# Side-chain preferences at a nanobody interface with an integrase domain protein

A proline, set in a loop just beyond the end of a helix, lay at the centre of the site examined here. The target was a bacterial integrase SAM-like N-terminal domain-containing protein, and the binder was a 112-residue nanobody. Every structure and every effect on binding described here came from computation, not experiment.

Target sequence: MNNLTDREINEAKKRTKYIYPDNISHEHNDCIKIAYEWLDAQKKNKSQTTKRFMLKHYIQEWSGKYISTSDVEVAATLHPEINGQYPFYNISSRLTEPSVSRLENIGEPEHSNTNRNKHKSEIYKLHE

Starting nanobody sequence: EVQLVESGGGLVQAGGSLRLSCVASGIDIEADKIAWYRQPPGNERDWVATIVLIHTASADSVKGRFTVSRDNAKNTLYLQMNSLEPEDTATYYCWDQWNEIWGQGTLVTVSS

Predicted complex (target, then binder):
């Protein structure tokens, strides 16, 4: 658990270079905290991937919560090891399934989705 | 204008220590994402360490030996380098990731 504060998140929103600056969408700061935990679990490479990952979908399915592209972008902006621009970050293509214990202290966002039942552990090569 | 100015490089014996400084102007480093990179002679720049707000990370090759910190009152980022090895020889750069600004670099030479 990385203890992101609302102050840190709100400052990061001001600095995030959104890929769709006319279509920014944040439901709740907890969505950003969830995206941060998923990204933190991944192994980091020297350079950005050229593969187009389905990042927000992987995070939505893992967490069972609605996660926007904008949420992932702010989380990546905050993470000290992450470089790149959505969806091309310096994360390993050998994905690590984060432990669900990472979610225990994150509050429930106002908008939940039930995508948890679509979660497929087989997309992950490693598991926490 | 945003500027980053590195200092503190020099010649040091293997096993020694140095502290590098990166003085920022035109930004508040407390509210920014700033990193140390290094470029060994004839090689590409490699990531060393990053600080963003209270969160830090460093490359595996320097973990336990290098520590990144900042002094917000002086608007200065530091890199404390201990147990230096000849392979740490490089030009060390500050990088402001959010503003995409590099400093000019400070040379560190570690002799065996």
């Amino acid at each position: 658990m990385n203890n992101l504060t609302d102050r840190e998140i709100n400052e990061a929103k001001k600095r995030t270079k959104y890929i769709y600056p006319d279509n920014i969408s944040h439901e709740h700061n907890d969505c950003i905290k969830i995206a941060y935990e998923w990204l933190d679990a991944q192994k980091k490479n020297k350079s950005q991937t050229t593969k187009r990952f389905m990042l927000k979908h992987y995070i939505q399915e893992w967490s069972g919560k609605y996660i926007s592209t904008s949420d992932v972008e702010v989380a990546a902006t905050l993470h000290p090891e992450i470089n790149g621009q959505y969806p091309f970050y310096n994360i390993s293509s050998r994905l690590t399934e984060p432990s669900v214990s990472r979610l225990e202290n994150i509050g429930e966002p106002e908008h939940s989705n039930t995508n948890r039942n679509k979660h497929k552990s087989e997309i992950y090569k490693l598991h926490e | 204008e945003v500027q980053l100015v590195e200092s503190g490089g020099g010649l040091v014996q293997a096993g020694g220590s140095l502290r590098l400084s990166c003085v920022a102007s035109g930004i508040d480093i407390e509210a920014d994402k700033i990193a140390w990179y290094r470029q060994p002679p004839g090689n590409e720049r490699d990531w060393v360490a990053t600080i963003v707000l209270i969160h830090t990370a460093s490359a595996d090759s320097v973990k336990g030996r290098f520590t990144v910190s900042r002094d917000n009152a002086k608007n200065t980022l530091y890199l404390q380098m201990n147990s230096l090895e000849p392979e740490d020889t490089a030009t060390y750069y500050c990088w402001d990731q959010w503003n995409e600004i590099w400093g000019q670099g400070t040379l560190v030479t570690v002799s065996s």

Both chains are numbered sequentially, without an antibody numbering scheme. In the starting model, the binder's CDR2 gathered around that proline, target P80, and extended to target L4 and E8. CDR1 met target E11, R15 and the backbone near P80, while CDR3 reached target residues including K17, T77 and N83. In the binder's framework, E44 and D46 paired with target K46, and W47 rested against target E81. Each design was made from, and compared with, the best one so far, termed the parent.

## CDR2 around the proline

With T50L, the predicted association of the binder with the target deteriorated sharply. Binder T50 had rested against target P80 and formed a hydrogen bond to its backbone. Leucine is larger and has no hydroxyl, so crowding or the missing bond may have been responsible, although the variant could not be placed reliably on the target. The starting design remained the parent.

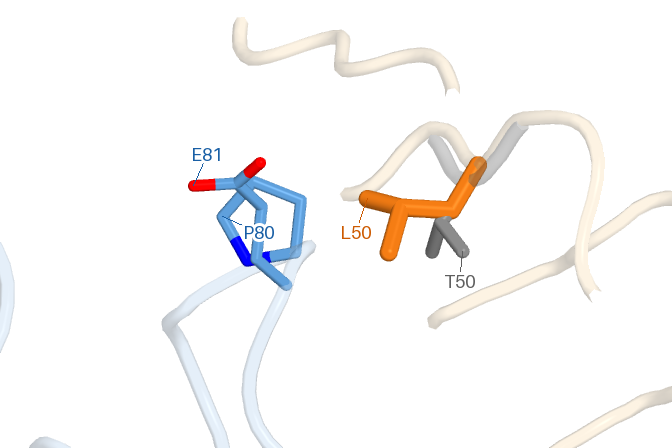
T50L laid onto the parent's pose beside target P80 and E81, with the old side chain in gray, the new one in orange and target residues in blue. Each close-up shows one of several predicted models, with close polar atoms joined by dashes; the description keeps to bonds found in a majority of the models.

Versus the parent, a design combining V52W and A57R was predicted to bind far worse. Binder V52 had lain against target L78 and P80, and binder A57 against target P80 and E81. Both replacements were much bulkier and perhaps did not fit, but no dependable complex emerged and their effects could not be separated. Both were discarded.

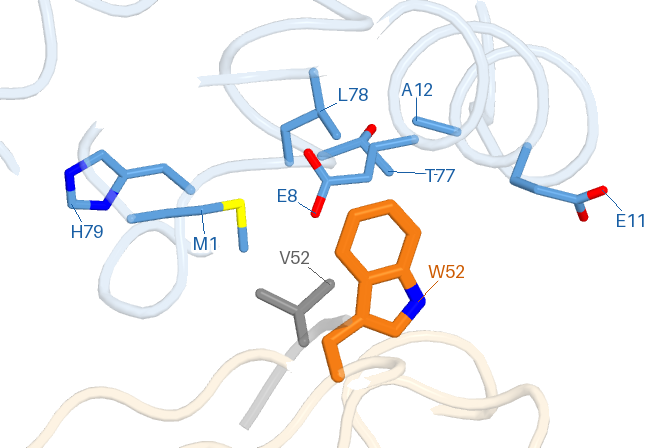
V52W among target residues including E8, E11, T77 and L78.

When the binder carried V52D, its computed affinity fell steeply, and the design was dropped. Again the model settled on no clear binding arrangement. Valine had offered a nonpolar surface to target L78 and P80, and burying a carboxylate there would probably cost hydration with little in return.

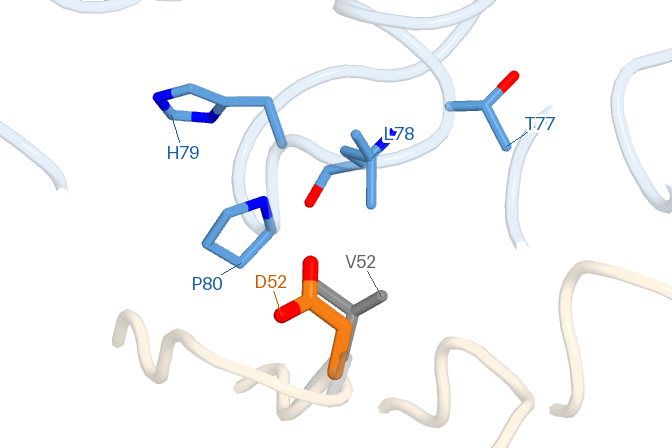
V52D superimposed on the parent's pose, with target T77, L78, H79 and P80.

## The target's N-terminal region and the flanks of the site

If H55R and W98F were made together, binding was expected to be better. Binder H55 had touched target L4, E8 and P80. Arginine preserved the L4 and P80 contacts, formed a salt bridge with E8 and donated hydrogen bonds to the backbone of target N2 and N3. Binder F98 lay against target R15 and T77, as tryptophan had, and added a backbone hydrogen bond to target K17. A long cationic side chain seemed well matched to the glutamate and nearby carbonyls, but neither substitution was tested alone. This design became the parent.

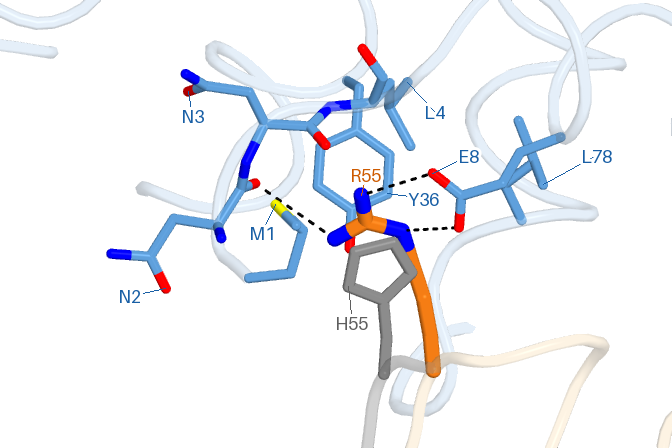
H55R with target residues including N2, N3, L4 and E8.

Put simply, A31V with Q97P made the modelled binder stick less tightly. Binder V31 leaned on target R15 but lacked the backbone hydrogen bond that alanine had made to it. Binder Q97 had only grazed target I82 and N83 in this parent, and proline made similarly faint contact with target K17. Next door, binder F98 exchanged its packing against target T77 for packing against K17. Either the lost bond or a CDR3 constrained by proline could have explained the decline, and neither substitution was kept.

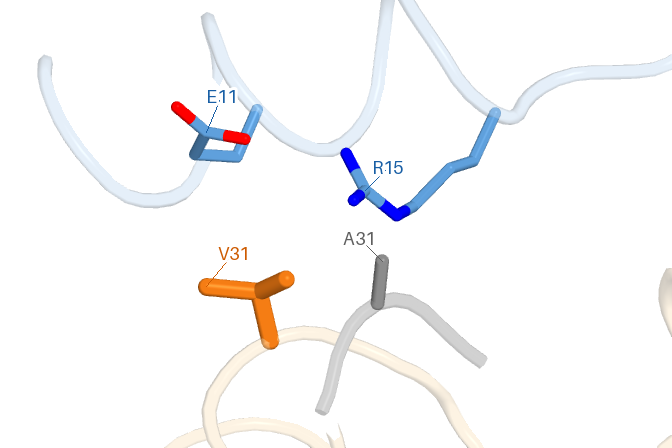
A31V beside target E11 and R15.

With S58N, the predicted association seemed to hold. Serine and asparagine both merely brushed target E81, suggesting that this binder position was peripheral. The parent was retained.

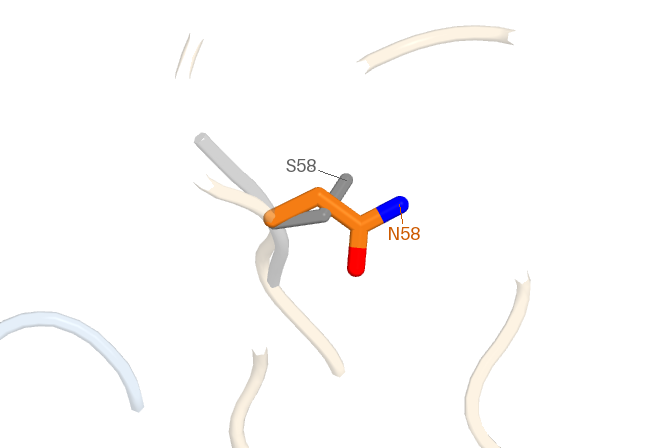
S58N, with no target residue near enough to be drawn.

## The helix end and its nonpolar neighbours

Versus the parent, K33A bound far worse in the prediction and was rejected. Binder K33 had formed hydrogen bonds to the backbone of target A76, T77, H79 and I82, where a helix gives way to the proline's loop. The C-terminal end of a helix exposes carbonyl oxygens that suit an ammonium group. Alanine could neither reach nor bond to them, which probably explained why no reliable complex was obtained.

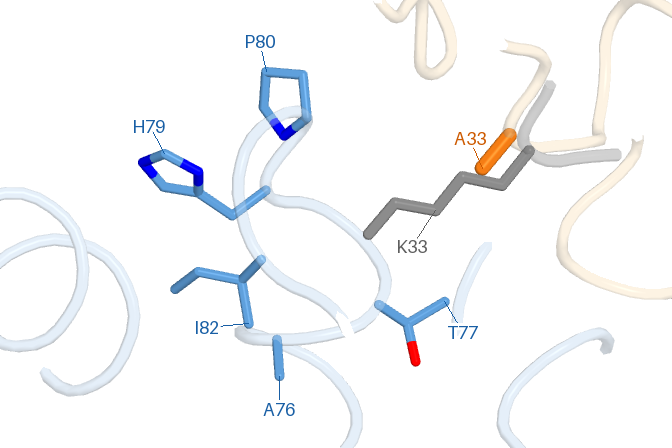
K33A with target A76, T77, H79, P80 and I82.

When the binder carried V52I and R55L, its computed affinity held roughly steady. Binder V52 touched only target P80 in this parent, whereas isoleucine also reached T77 and L78. Binder L55 gave up arginine's salt bridge and hydrogen bonds and nestled against target L4, Y36, L78 and P80, while binder A57 lost contact with target E81. Added nonpolar packing may have offset the lost polar interactions. The parent kept V52 and R55.

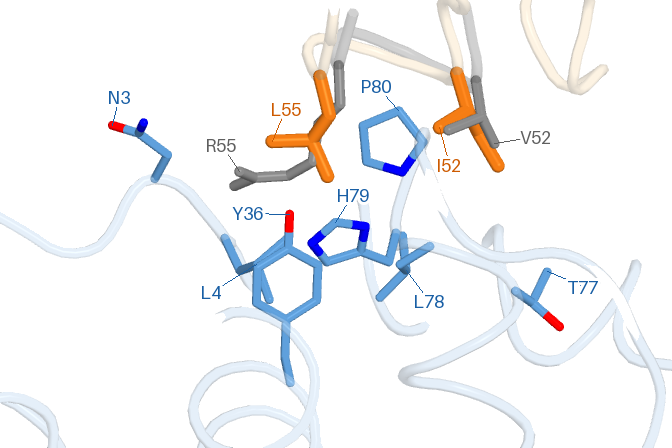
R55L and V52I with target residues including L4, Y36, T77, L78 and P80.

## The charged helix face

If A31Y was made, binding was expected to improve. Tyrosine preserved the binder's backbone hydrogen bond to target R15 and added packing against target E11, which alanine lacked in this parent. An aromatic ring can cover the aliphatic portion of a glutamate, a plausible source of the gain. Y31 was carried forward alongside R55 and F98.

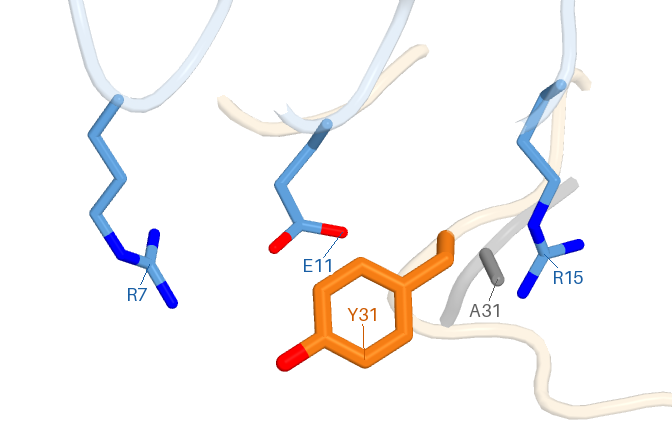
A31Y beside target R7, E11 and R15.

In simple terms, I54S left the modelled binder sticking much as before. Binder I54 had rested against target E8, and serine formed a hydrogen bond to the same residue. One kind of contact apparently stood in for the other, and the parent was unchanged.

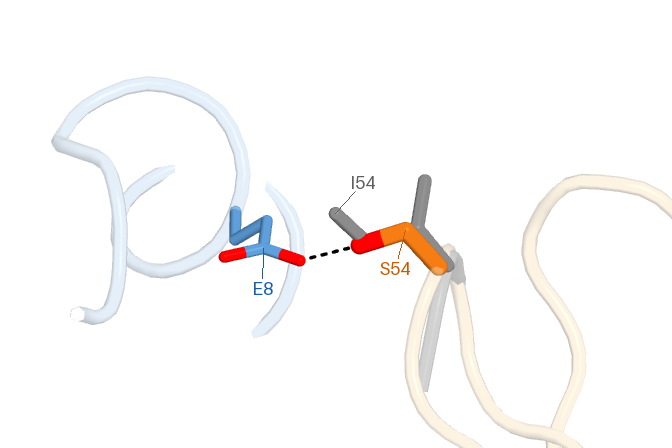
I54S next to target E8.

With Y31V and N99Q, the predicted association deteriorated. Binder V31 touched target E11 and R15 but again lacked the backbone hydrogen bond to R15, and neither residue at binder position 99 made a lasting contact. Elsewhere, binder D32 gained a salt bridge with target R15, and binder V52 lost a contact with target L78 that this parent had. The recurring loss of the backbone bond cast suspicion on valine, though it was never tested alone. The pair was discarded.

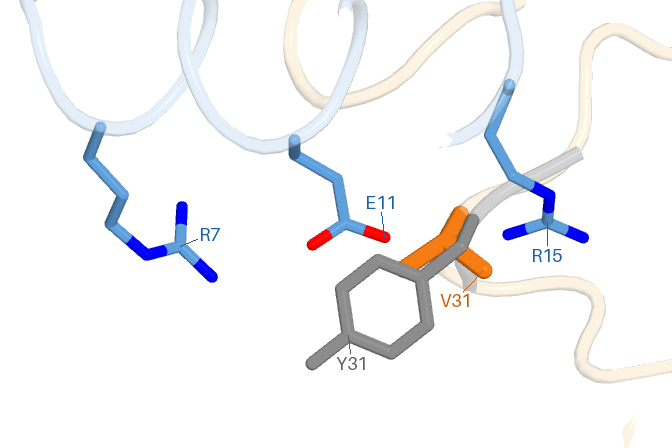
Y31V with target R7, E11 and R15.

## Packing along the proline's loop

Versus the parent, A57G was predicted to bind about equally well. Binder A57 had lain against target P80 and E81, whereas glycine scarcely reached P80. The methyl group therefore appeared to contribute little, and with no gain from its removal, alanine stayed.

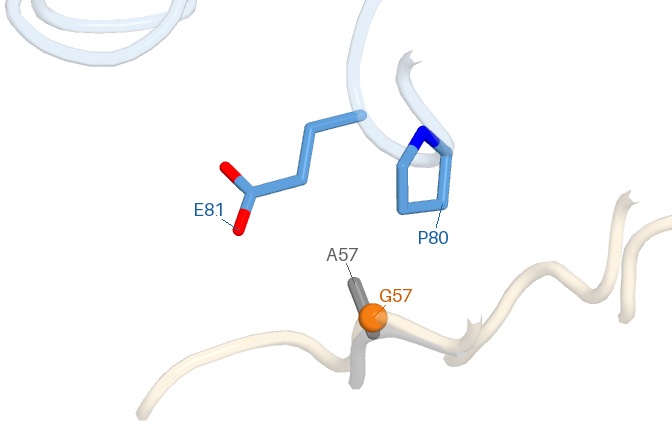
A57G beside target P80 and E81.

When the binder carried T50M, its computed affinity dropped a long way. Methionine still touched target P80, but the hydrogen bond to that residue's backbone was gone, and binder V52 lost contact with target L78. Together with T50L, this suggested that nonpolar contact could not replace threonine's hydroxyl, its compactness or both. T50 was retained.

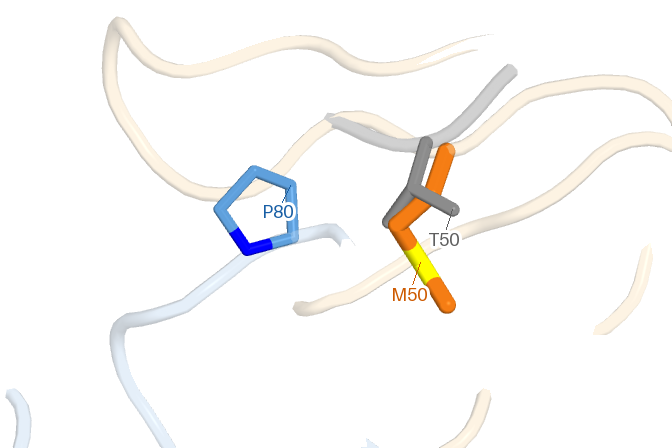
T50M next to target P80.

If V52I and A57G were combined, binding was expected to be comparable. Binder I52 met target L78 and P80 just as valine did, and binder G57 again only skimmed P80. Since A57G alone had made little difference, isoleucine seemed an acceptable alternative to valine, as befits another branched hydrophobic residue. Neither substitution was adopted.

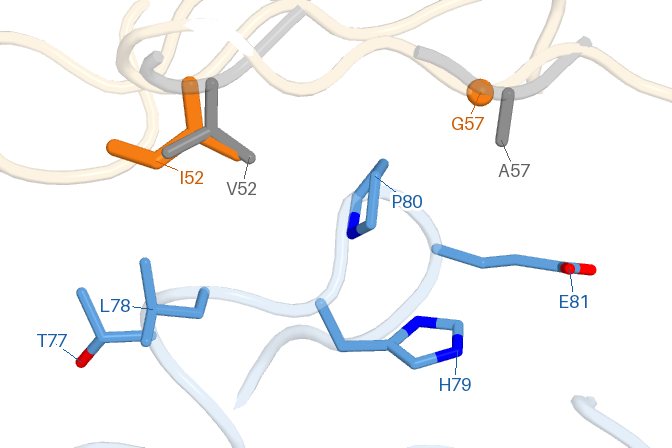
V52I and A57G along target residues T77 to E81.

## Polar contacts across the CDRs

Put simply, D32E made the modelled binder stick more tightly. Binder D32 had paired with target R15 in the starting design but had no persistent contact in this parent. Glutamate formed the salt bridge, probably because its extra methylene brought the same charge within easier reach of the arginine. This design became the parent.

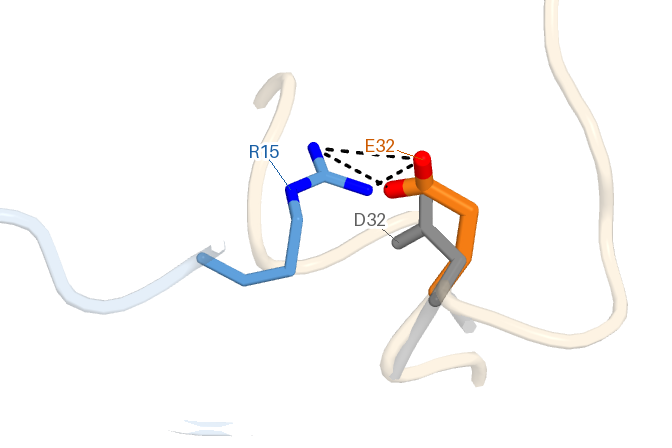
D32E beside target R15.

With I54S made in this new parent, the predicted association again seemed to hold. As before, packing against target E8 gave way to a hydrogen bond, supporting the view that this binder position accepted either chemistry. Isoleucine was kept.

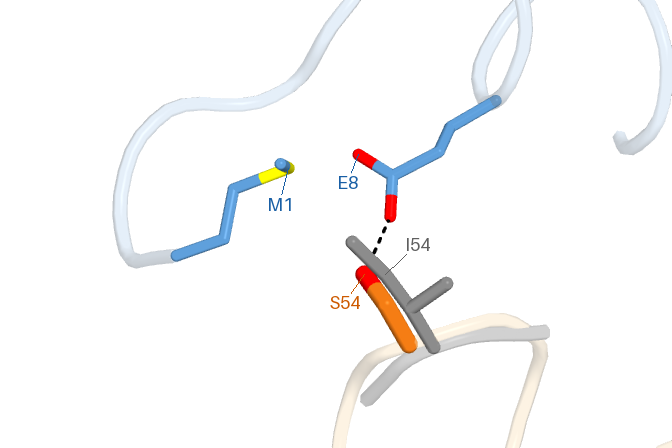
I54S with target M1 and E8.

Versus the parent, a design carrying K33H and Q97N was predicted to bind far worse. Binder H33 bonded only to the backbone of target T77, losing lysine's bonds to A76, H79 and I82 and its packing against P80. Binder Q97 had rested on target N83, whereas asparagine only grazed K17 and N83. Binder Y31 also lost its backbone bond to target R15, and binder L53 its contact with target E11. The K33A result made the loss of lysine the likelier cause, although a contribution from Q97N could not be excluded. Both were rejected.

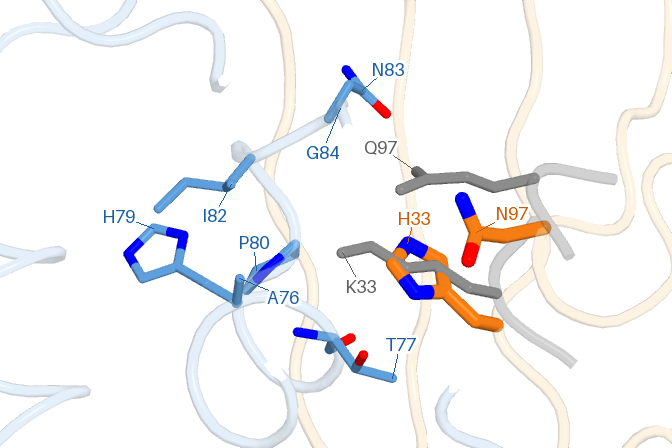
K33H and Q97N with target residues including A76, T77, H79, P80, I82 and N83.

## The interface as a whole

The best design overall carried A31Y, D32E, H55R and W98F. It was predicted to bind far better than the starting nanobody, and its interface was modelled with confidence.

Final nanobody sequence: EVQLVESGGGLVQAGGSLRLSCVASGIDIEYEKIAWYRQPPGNERDWVATIVLIRTASADSVKGRFTVSRDNAKNTLYLQMNSLEPEDTATYYCWDQFNEIWGQGTLVTVSS

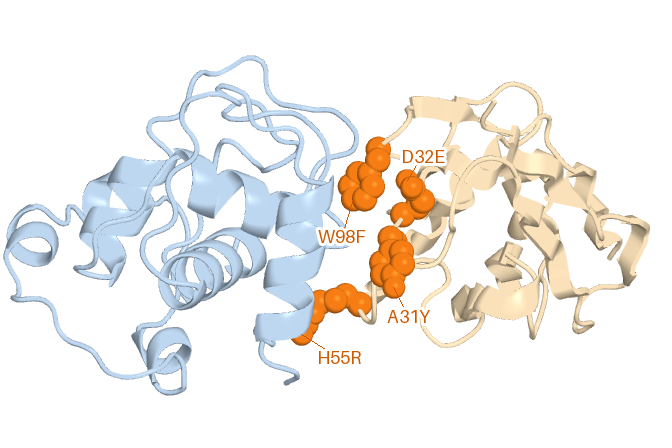
The final complex, with the target in pale blue, the binder in pale orange and the side chains that differ from the start as orange spheres.

The predictions favored a binder built on three positions around target P80: lysine at 33 to engage the backbone at the helix end, a compact hydrogen-bonding threonine at 50, and valine or isoleucine at 52 against target L78 and P80. Along the charged helix, they favored tyrosine at binder position 31 against target E11, and glutamate at 32 to reach target R15. Binder R55 and F98 were favored as a pair, although leucine at 55 served comparably when accompanied by I52.

Binder positions 54, 57 and 58 tolerated serine, glycine and asparagine, respectively, and the framework contacts with target K46 and E81 went untested. The predictions argued most strongly against replacing binder K33, placing a larger nonpolar residue at 50 or putting aspartate at 52. On the less direct evidence of paired substitutions, they also disfavored valine at 31 and the combination of bulky side chains at 52 and 57.